The site on UPF0125 protein NCTC10465_00293, from Moraxellaceae, posed a mixed chemical problem. A binder had to satisfy the backbone hydrogen bonds of an exposed strand and cover the nonpolar side chains beside it, all among arginine, lysine and glutamate residues that are costly to strip of water.

Target sequence: MITVDIAFAPDSQTQLRLTLQLADNSRVIDAVNATGWQQQYPQIFSYSVGVFSHKLDWQSAINTGDRIEIYRPLTIDPQNKRKLLSKKSNR

Starting minibinder, 94 residues: EIEYEDFDYKELVDKGLDDYDDVKKELEKYKELKITKKGKEYIIVLDPHKDKNGNPEILVYISPADDEKNELLMIEIKNLGQLEDVLKEMEELQ

The two are predicted to dock like this:
Amino acid sequence: MITVDIAFAPDSQTQLRLTLQLADNSRVIDAVNATGWQQQYPQIFSYSVGVFSHKLDWQSAINTGDRIEIYRPLTIDPQNKRKLLSKKSNR
Amino acid sequence: EIEYEDFDYKELVDKGLDDYDDVKKELEKYKELKITKKGKEYIIVLDPHKDKNGNPEILVYISPADDEKNELLMIEIKNLGQLEDVLKEMEELQ
């Protein structure tokens, strides 16, 4: 049995963190599956993963003391404020 | 309101580096990137990697300087110009 931490910030107002106990031969994907976060964030498996700034993949092995970090893309076009300005009058 | 301490964020953003080797070399100039928001100090970690096409995948996280395990933002960007948008999201943190 291994004990790992996992962290995911799906937006600027939400920071999800858990400590998990998993089987000895667990991988990154097993940790995320154990969180249940995929139910609210089904695109989570398309994101990048890492451990203390080291990029991993979903099949990478994990060990006790690892802190798994899920990195989302910029979810909005860098020009998002311009798009919001074009919709400002609708409210 | 974010205050930038101990690094030239504008130089990083304005160069807008989008090549892996250029990004890696530029980031080696900095030991640690720090910002201050409402009197609290935060660190920014930028960790460049390559995708399968050789393009950069830059992993960015921001945490309180005294508690790295309290990650507030974890975002992948494609070039250093996009750091500006990450910092705009930082302004939304409570």

All structures here were modelled, and every statement about binding is a prediction from those models, not a measurement. Each variant was built on the current lead, initially the starting design, and compared with it. Residues belong to the binder unless marked as the target's.

## Variant 1: M74W

M74, on the binder's fourth strand, lay against target A7, F8, A9, E69 and Y71 and paired its backbone with target R72. Tryptophan left the expected binding about the same and was not kept. It preserved those contacts and also reached target R17, suggesting that extra bulk fitted but earned little.

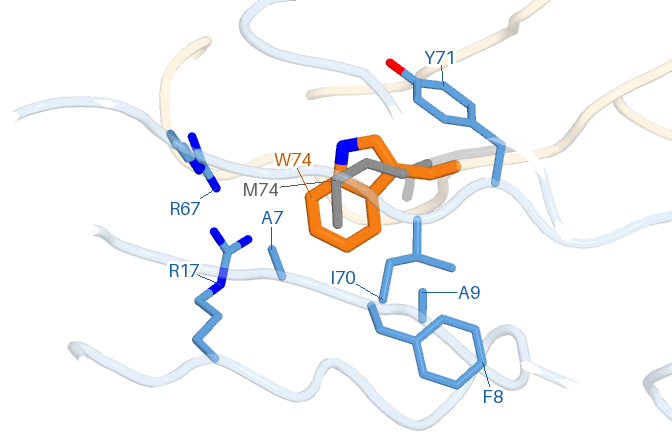
M74W beside target A7, F8, A9, R17 and Y71, with the old side chain gray, the new one orange and target residues blue. Throughout, dashed lines are the polar contacts of just the one model drawn; the description keeps to bonds found in a majority of the models.

## Variant 2: K50H and N70H

K50, on the second strand, grazed target K55, while loop residue N70 hydrogen-bonded to target R17. This variant was expected to be a much weaker binder. It could not be placed reliably on the target, so losing the asparagine's bond is only a possible explanation.

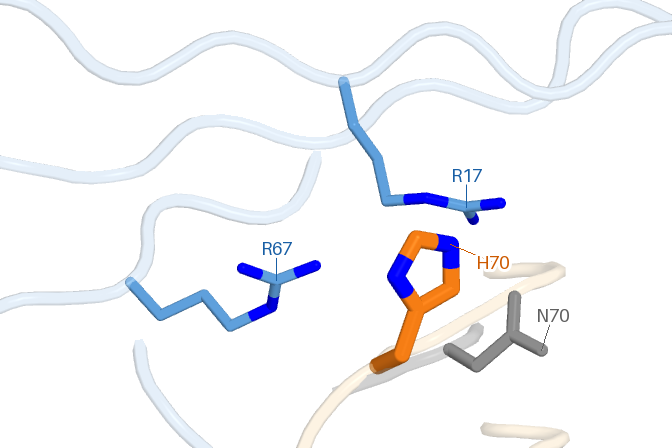
N70H near target R17 and R67, with the variant superimposed on the earlier design's pose.

## Variant 3: I75W

I75, on the fourth strand, rested against target R72 and L74. With tryptophan there, a far weaker binder was expected. No dependable bound arrangement emerged, perhaps because the double ring was too large to fit beside the paired strands.

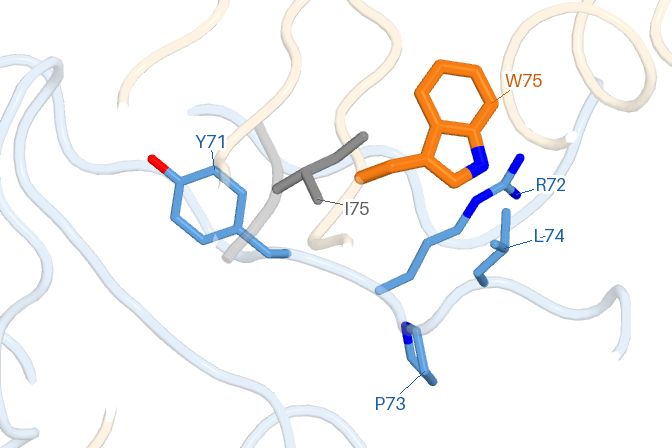
I75W with target Y71, R72, P73 and L74.

## Variant 4: L59N and Y61W

On the third strand, L59 contacted target K55 and Y71, and Y61 brushed target S53, E69 and Y71. The pair was expected to weaken binding greatly. Both new residues touched only target Y71, the binder shifted, and the hydrogen bonds from H49 to target S53 and from E92 to target Q13 disappeared. Lost nonpolar surface, added bulk or both may have unseated it.

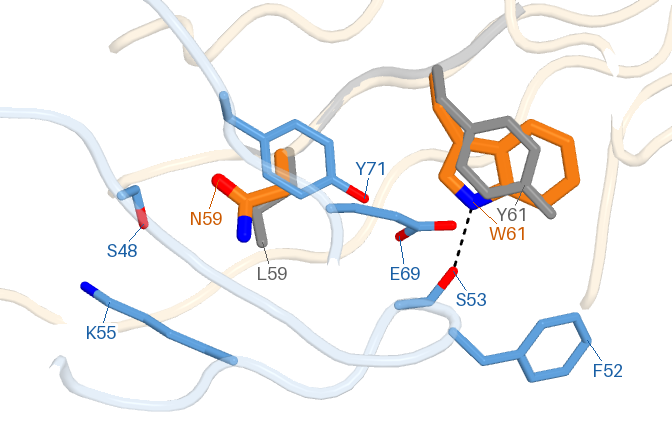
L59N and Y61W near target S53, K55, E69 and Y71.

## Variant 5: K69T and E89L

The backbone of loop residue K69 hydrogen-bonded to target R67, and E89, on the third helix, formed a salt bridge with target R72. The expectation was a much weaker binder, and its position on the target was uncertain. Leucine cannot replace that salt bridge, a plausible cost, though neither replacement was tried alone.

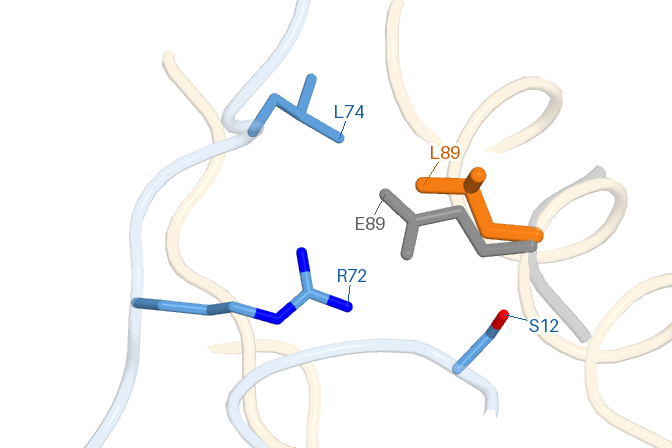
E89L near target S12, R72 and L74, with the variant overlaid on the earlier design's pose.

## Variant 6: Y61R

Y61 made only glancing contact with target S53, E69 and Y71. The arginine variant was expected to be a stronger binder and became the current lead. R61 formed a salt bridge with target E69, so the gain probably came from exchanging an underused ring for a long, positive side chain that reached the carboxylate.

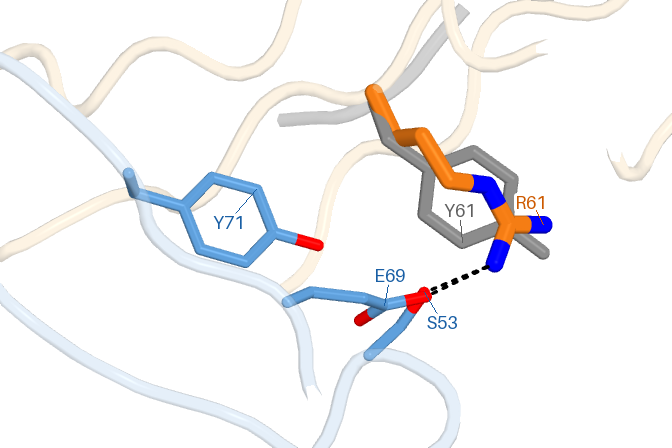
Y61R with target S53, E69 and Y71.

## Variant 7: E71Y and I75Y

Loop residue E71 formed a salt bridge with target R67 but sat near the like charge of target E69, while I75 touched target R72 and L74. Two tyrosines made no clear difference to expected binding, and the current lead stood. The binder's Y71 lay against target A7, R67 and E69, and Y75 kept the isoleucine's partners. Losses elsewhere, including K69's backbone bond to target R67, may have offset the new packing.

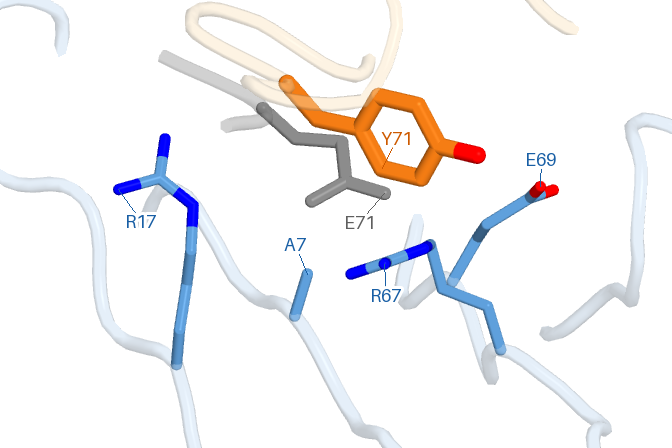
E71Y among target A7, R17, R67 and E69.

## Variant 8: E71P

This replacement removed both E71's attraction to target R67 and its likely repulsion from target E69. The variant was expected to be neither stronger nor weaker and was set aside. The backbone of P71 hydrogen-bonded to target R17 and R61 reached target F52, while D47 lost touch with target S53. Gains and losses apparently balanced.

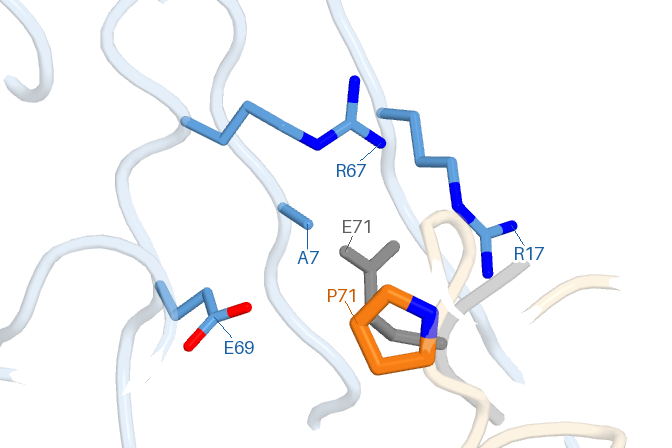
E71P near target A7, R17, R67 and E69.

## Variant 9: E76Q

E76, on the fourth strand, hydrogen-bonded to target S48 and paired its backbone with target R72. Expected binding held steady, so the current lead stayed. Q76 kept the backbone pairing and touched target P73, while E57 picked up a bond to target S48. The charge at position 76 therefore seemed dispensable.

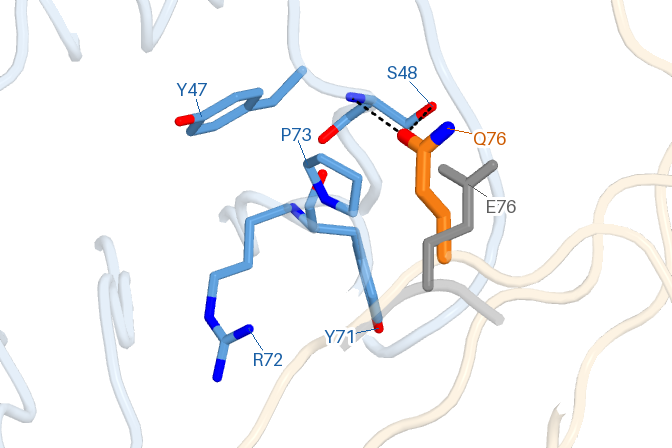
E76Q beside target S48, R72 and P73.

## Variant 10: I75Y and E89W

I75 lay against target R72 and L74, while E89 paired its charge with that arginine and hydrogen-bonded to target T75. Together the replacements were expected to give a far weaker binder. Y75 added a hydrogen bond to target R72 and W89 reached target D77 and N80, but the salt bridge vanished, as did E92's bonds to target S12 and Q13. Because Y75 was tolerated in variant 7, E89W was the likelier cause, though it was not isolated.

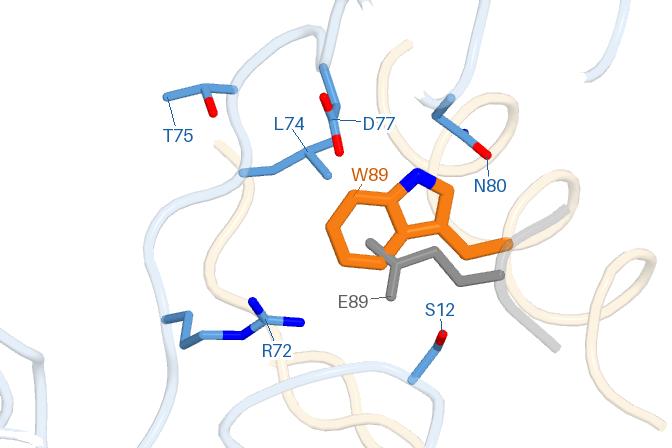
E89W with target R72, T75, D77 and N80.

## Variant 11: M74F and E92L

M74 covered target A7, F8, E69 and Y71. E92, on the third helix, hydrogen-bonded to target S12 and Q13 but lay near the negative target D77. A stronger binder was expected, and both replacements entered the current lead. F74 retained the methionine's contacts, while L92 nestled against target S12 and N80 and kept the backbone bond to target Q13. A more rigid nonpolar group at 74, relief of repulsion at 92, or both could explain the gain.

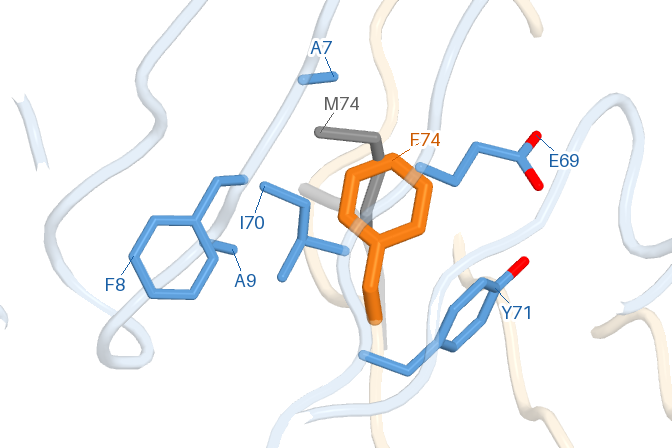
M74F against target A7, F8, E69 and Y71.

## Variant 12: Y4F

Y4, on the first helix, had no lasting contact with the target. Removing its hydroxyl was expected to give an equivalent binder, and the change was not adopted. F4 did not engage the target either, which probably explains the result.

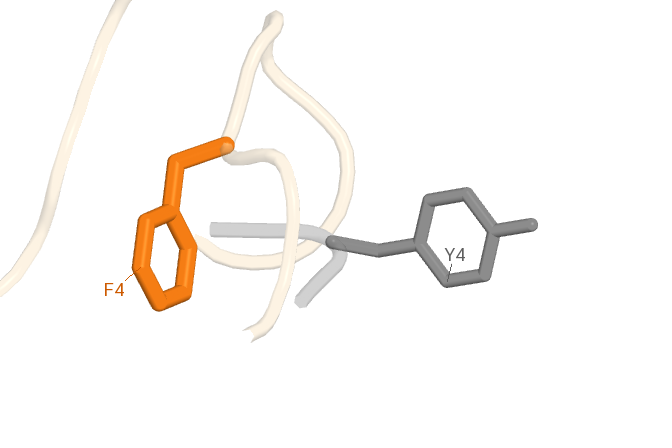
Y4F, with the old binder overlaid on the new pose and no target residue near enough to draw.

## Variant 13: G39Q

G39 sat in a loop with no consistent target partner. Glutamine was expected to bind about as well, leaving the current lead in place. The added side chain likewise found nothing to hold steadily.

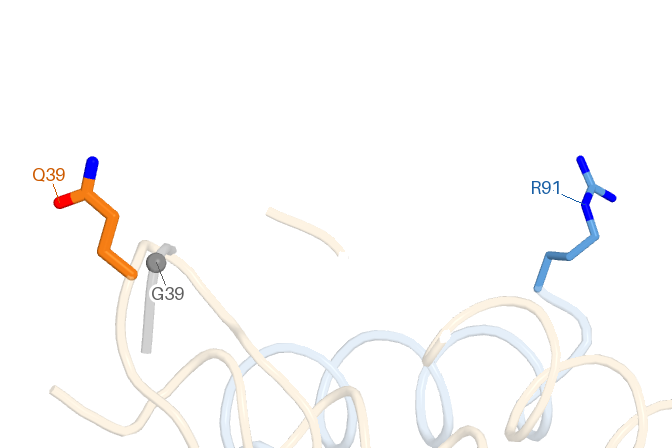
G39Q with target R91.

## Variant 14: I75D

I75 supplied nonpolar contact with target R72 and L74. The aspartate variant was expected to be a much weaker binder. D75 formed a salt bridge with target R72, but its packing was gone and the binder shifted, separating L73 from target S12 and breaking bonds from E89 and L92 to target T75 and Q13. New polar contacts apparently could not repay those losses. Alongside the tyrosine and tryptophan variants, this suggested a need for nonpolar surface of limited size.

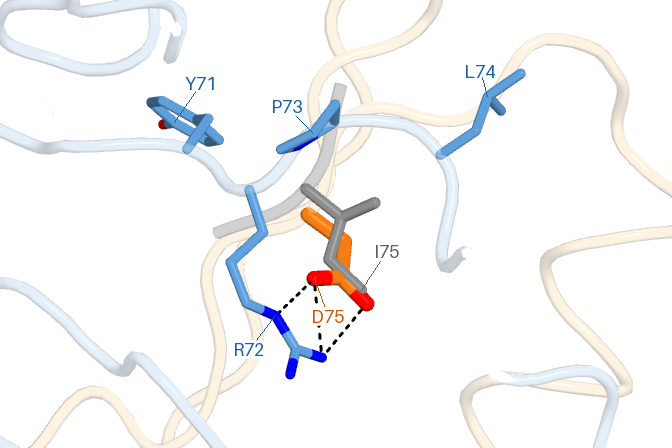
I75D beside target Y71, R72, P73 and L74.

## Variant 15: D47N and E71P

D47, on the second strand, touched target S53. In the current lead, E71 formed salt bridges with target R17 and R67, still close to target E69. This combination was expected to be a stronger binder and was carried forward. N47 added a hydrogen bond to the backbone of target S53, P71 kept a backbone bond to target R17, and F74 lost contact with target F8. Asparagine's amide can donate a hydrogen bond where aspartate cannot, which may have helped. E71P alone had been neutral, but on an earlier lead, so a joint effect remained possible.

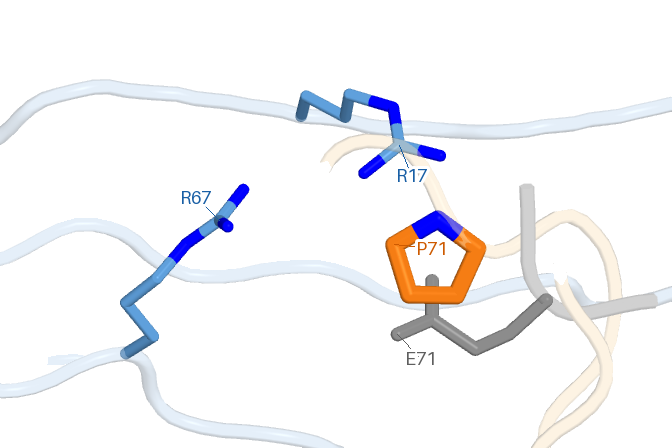
E71P with target R17 and R67.

## Variant 16: N47D and F74P

N47 hydrogen-bonded to target S53, while F74 covered target A7, E69 and Y71 and paired with the backbone of target R72. Expected binding fell sharply. D47 lost the hydrogen bond, and P74 kept only the contact with target Y71. Proline lacks a backbone NH and fits strands poorly, so broken pairing probably mattered, although the reversal at 47 may have contributed.

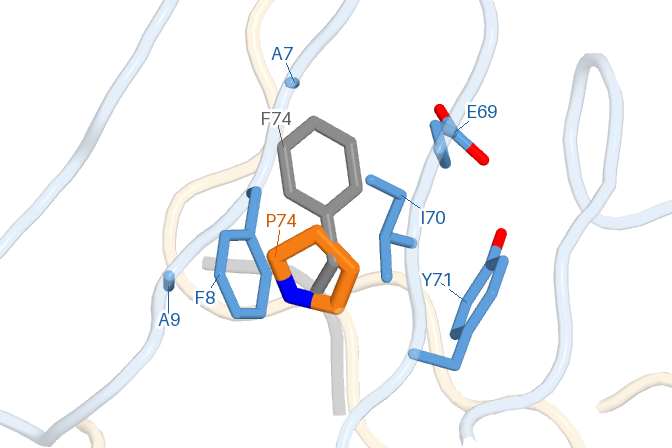
F74P near target A7, F8, E69 and Y71.

## Variant 17: F74Y and E84H

F74 sat on target A7, E69 and Y71, whereas E84, on the third helix, had no regular target partner. The variant was expected to be a weaker binder and was dropped. Y74 kept the same contacts and H84 gained none, so the contacts did not explain the decline.

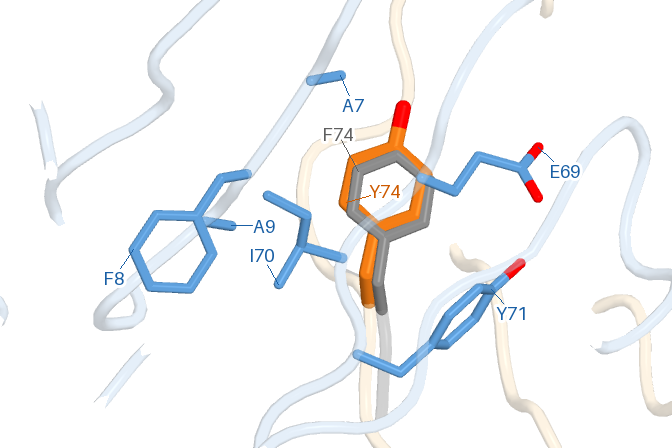
F74Y beside target A7, E69 and Y71.

## What the predictions favored

The best design was variant 15, carrying D47N, Y61R, E71P, M74F and E92L. It was expected to be a far stronger binder than the start, and its interface was modelled with confidence.

Final sequence: EIEYEDFDYKELVDKGLDDYDDVKKELEKYKELKITKKGKEYIIVLNPHKDKNGNPEILVRISPADDEKNPLLFIEIKNLGQLEDVLKEMELLQ

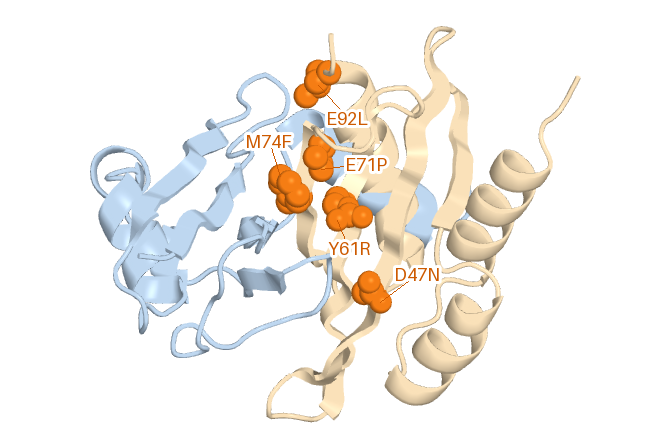
The final complex, with the target pale blue, the binder pale orange and side chains that differ from the start as orange spheres.

The predictions favored an interface built on the binder's fourth strand, with positions 74 and 76 pairing with the backbone of target R72. Position 74 suited a large nonpolar side chain such as phenylalanine, and 75 a moderate one such as isoleucine against target R72 and L74. Around this core, the best design had L59 against target Y71 and matched the nearby charges: R61 to target E69, E57 to target K55 and E89 to target R72. Neutral residues at 47, 71 and 92 completed the rim.

The predictions argued against tryptophan or aspartate at 75. With less certainty, since these came in pairs, they also disfavored proline or tyrosine at 74, nonpolar residues at 89, L59N with Y61W, and K50H with N70H. Extra contacts offered no predicted benefit when they came at the expense of the binder's seating on the target.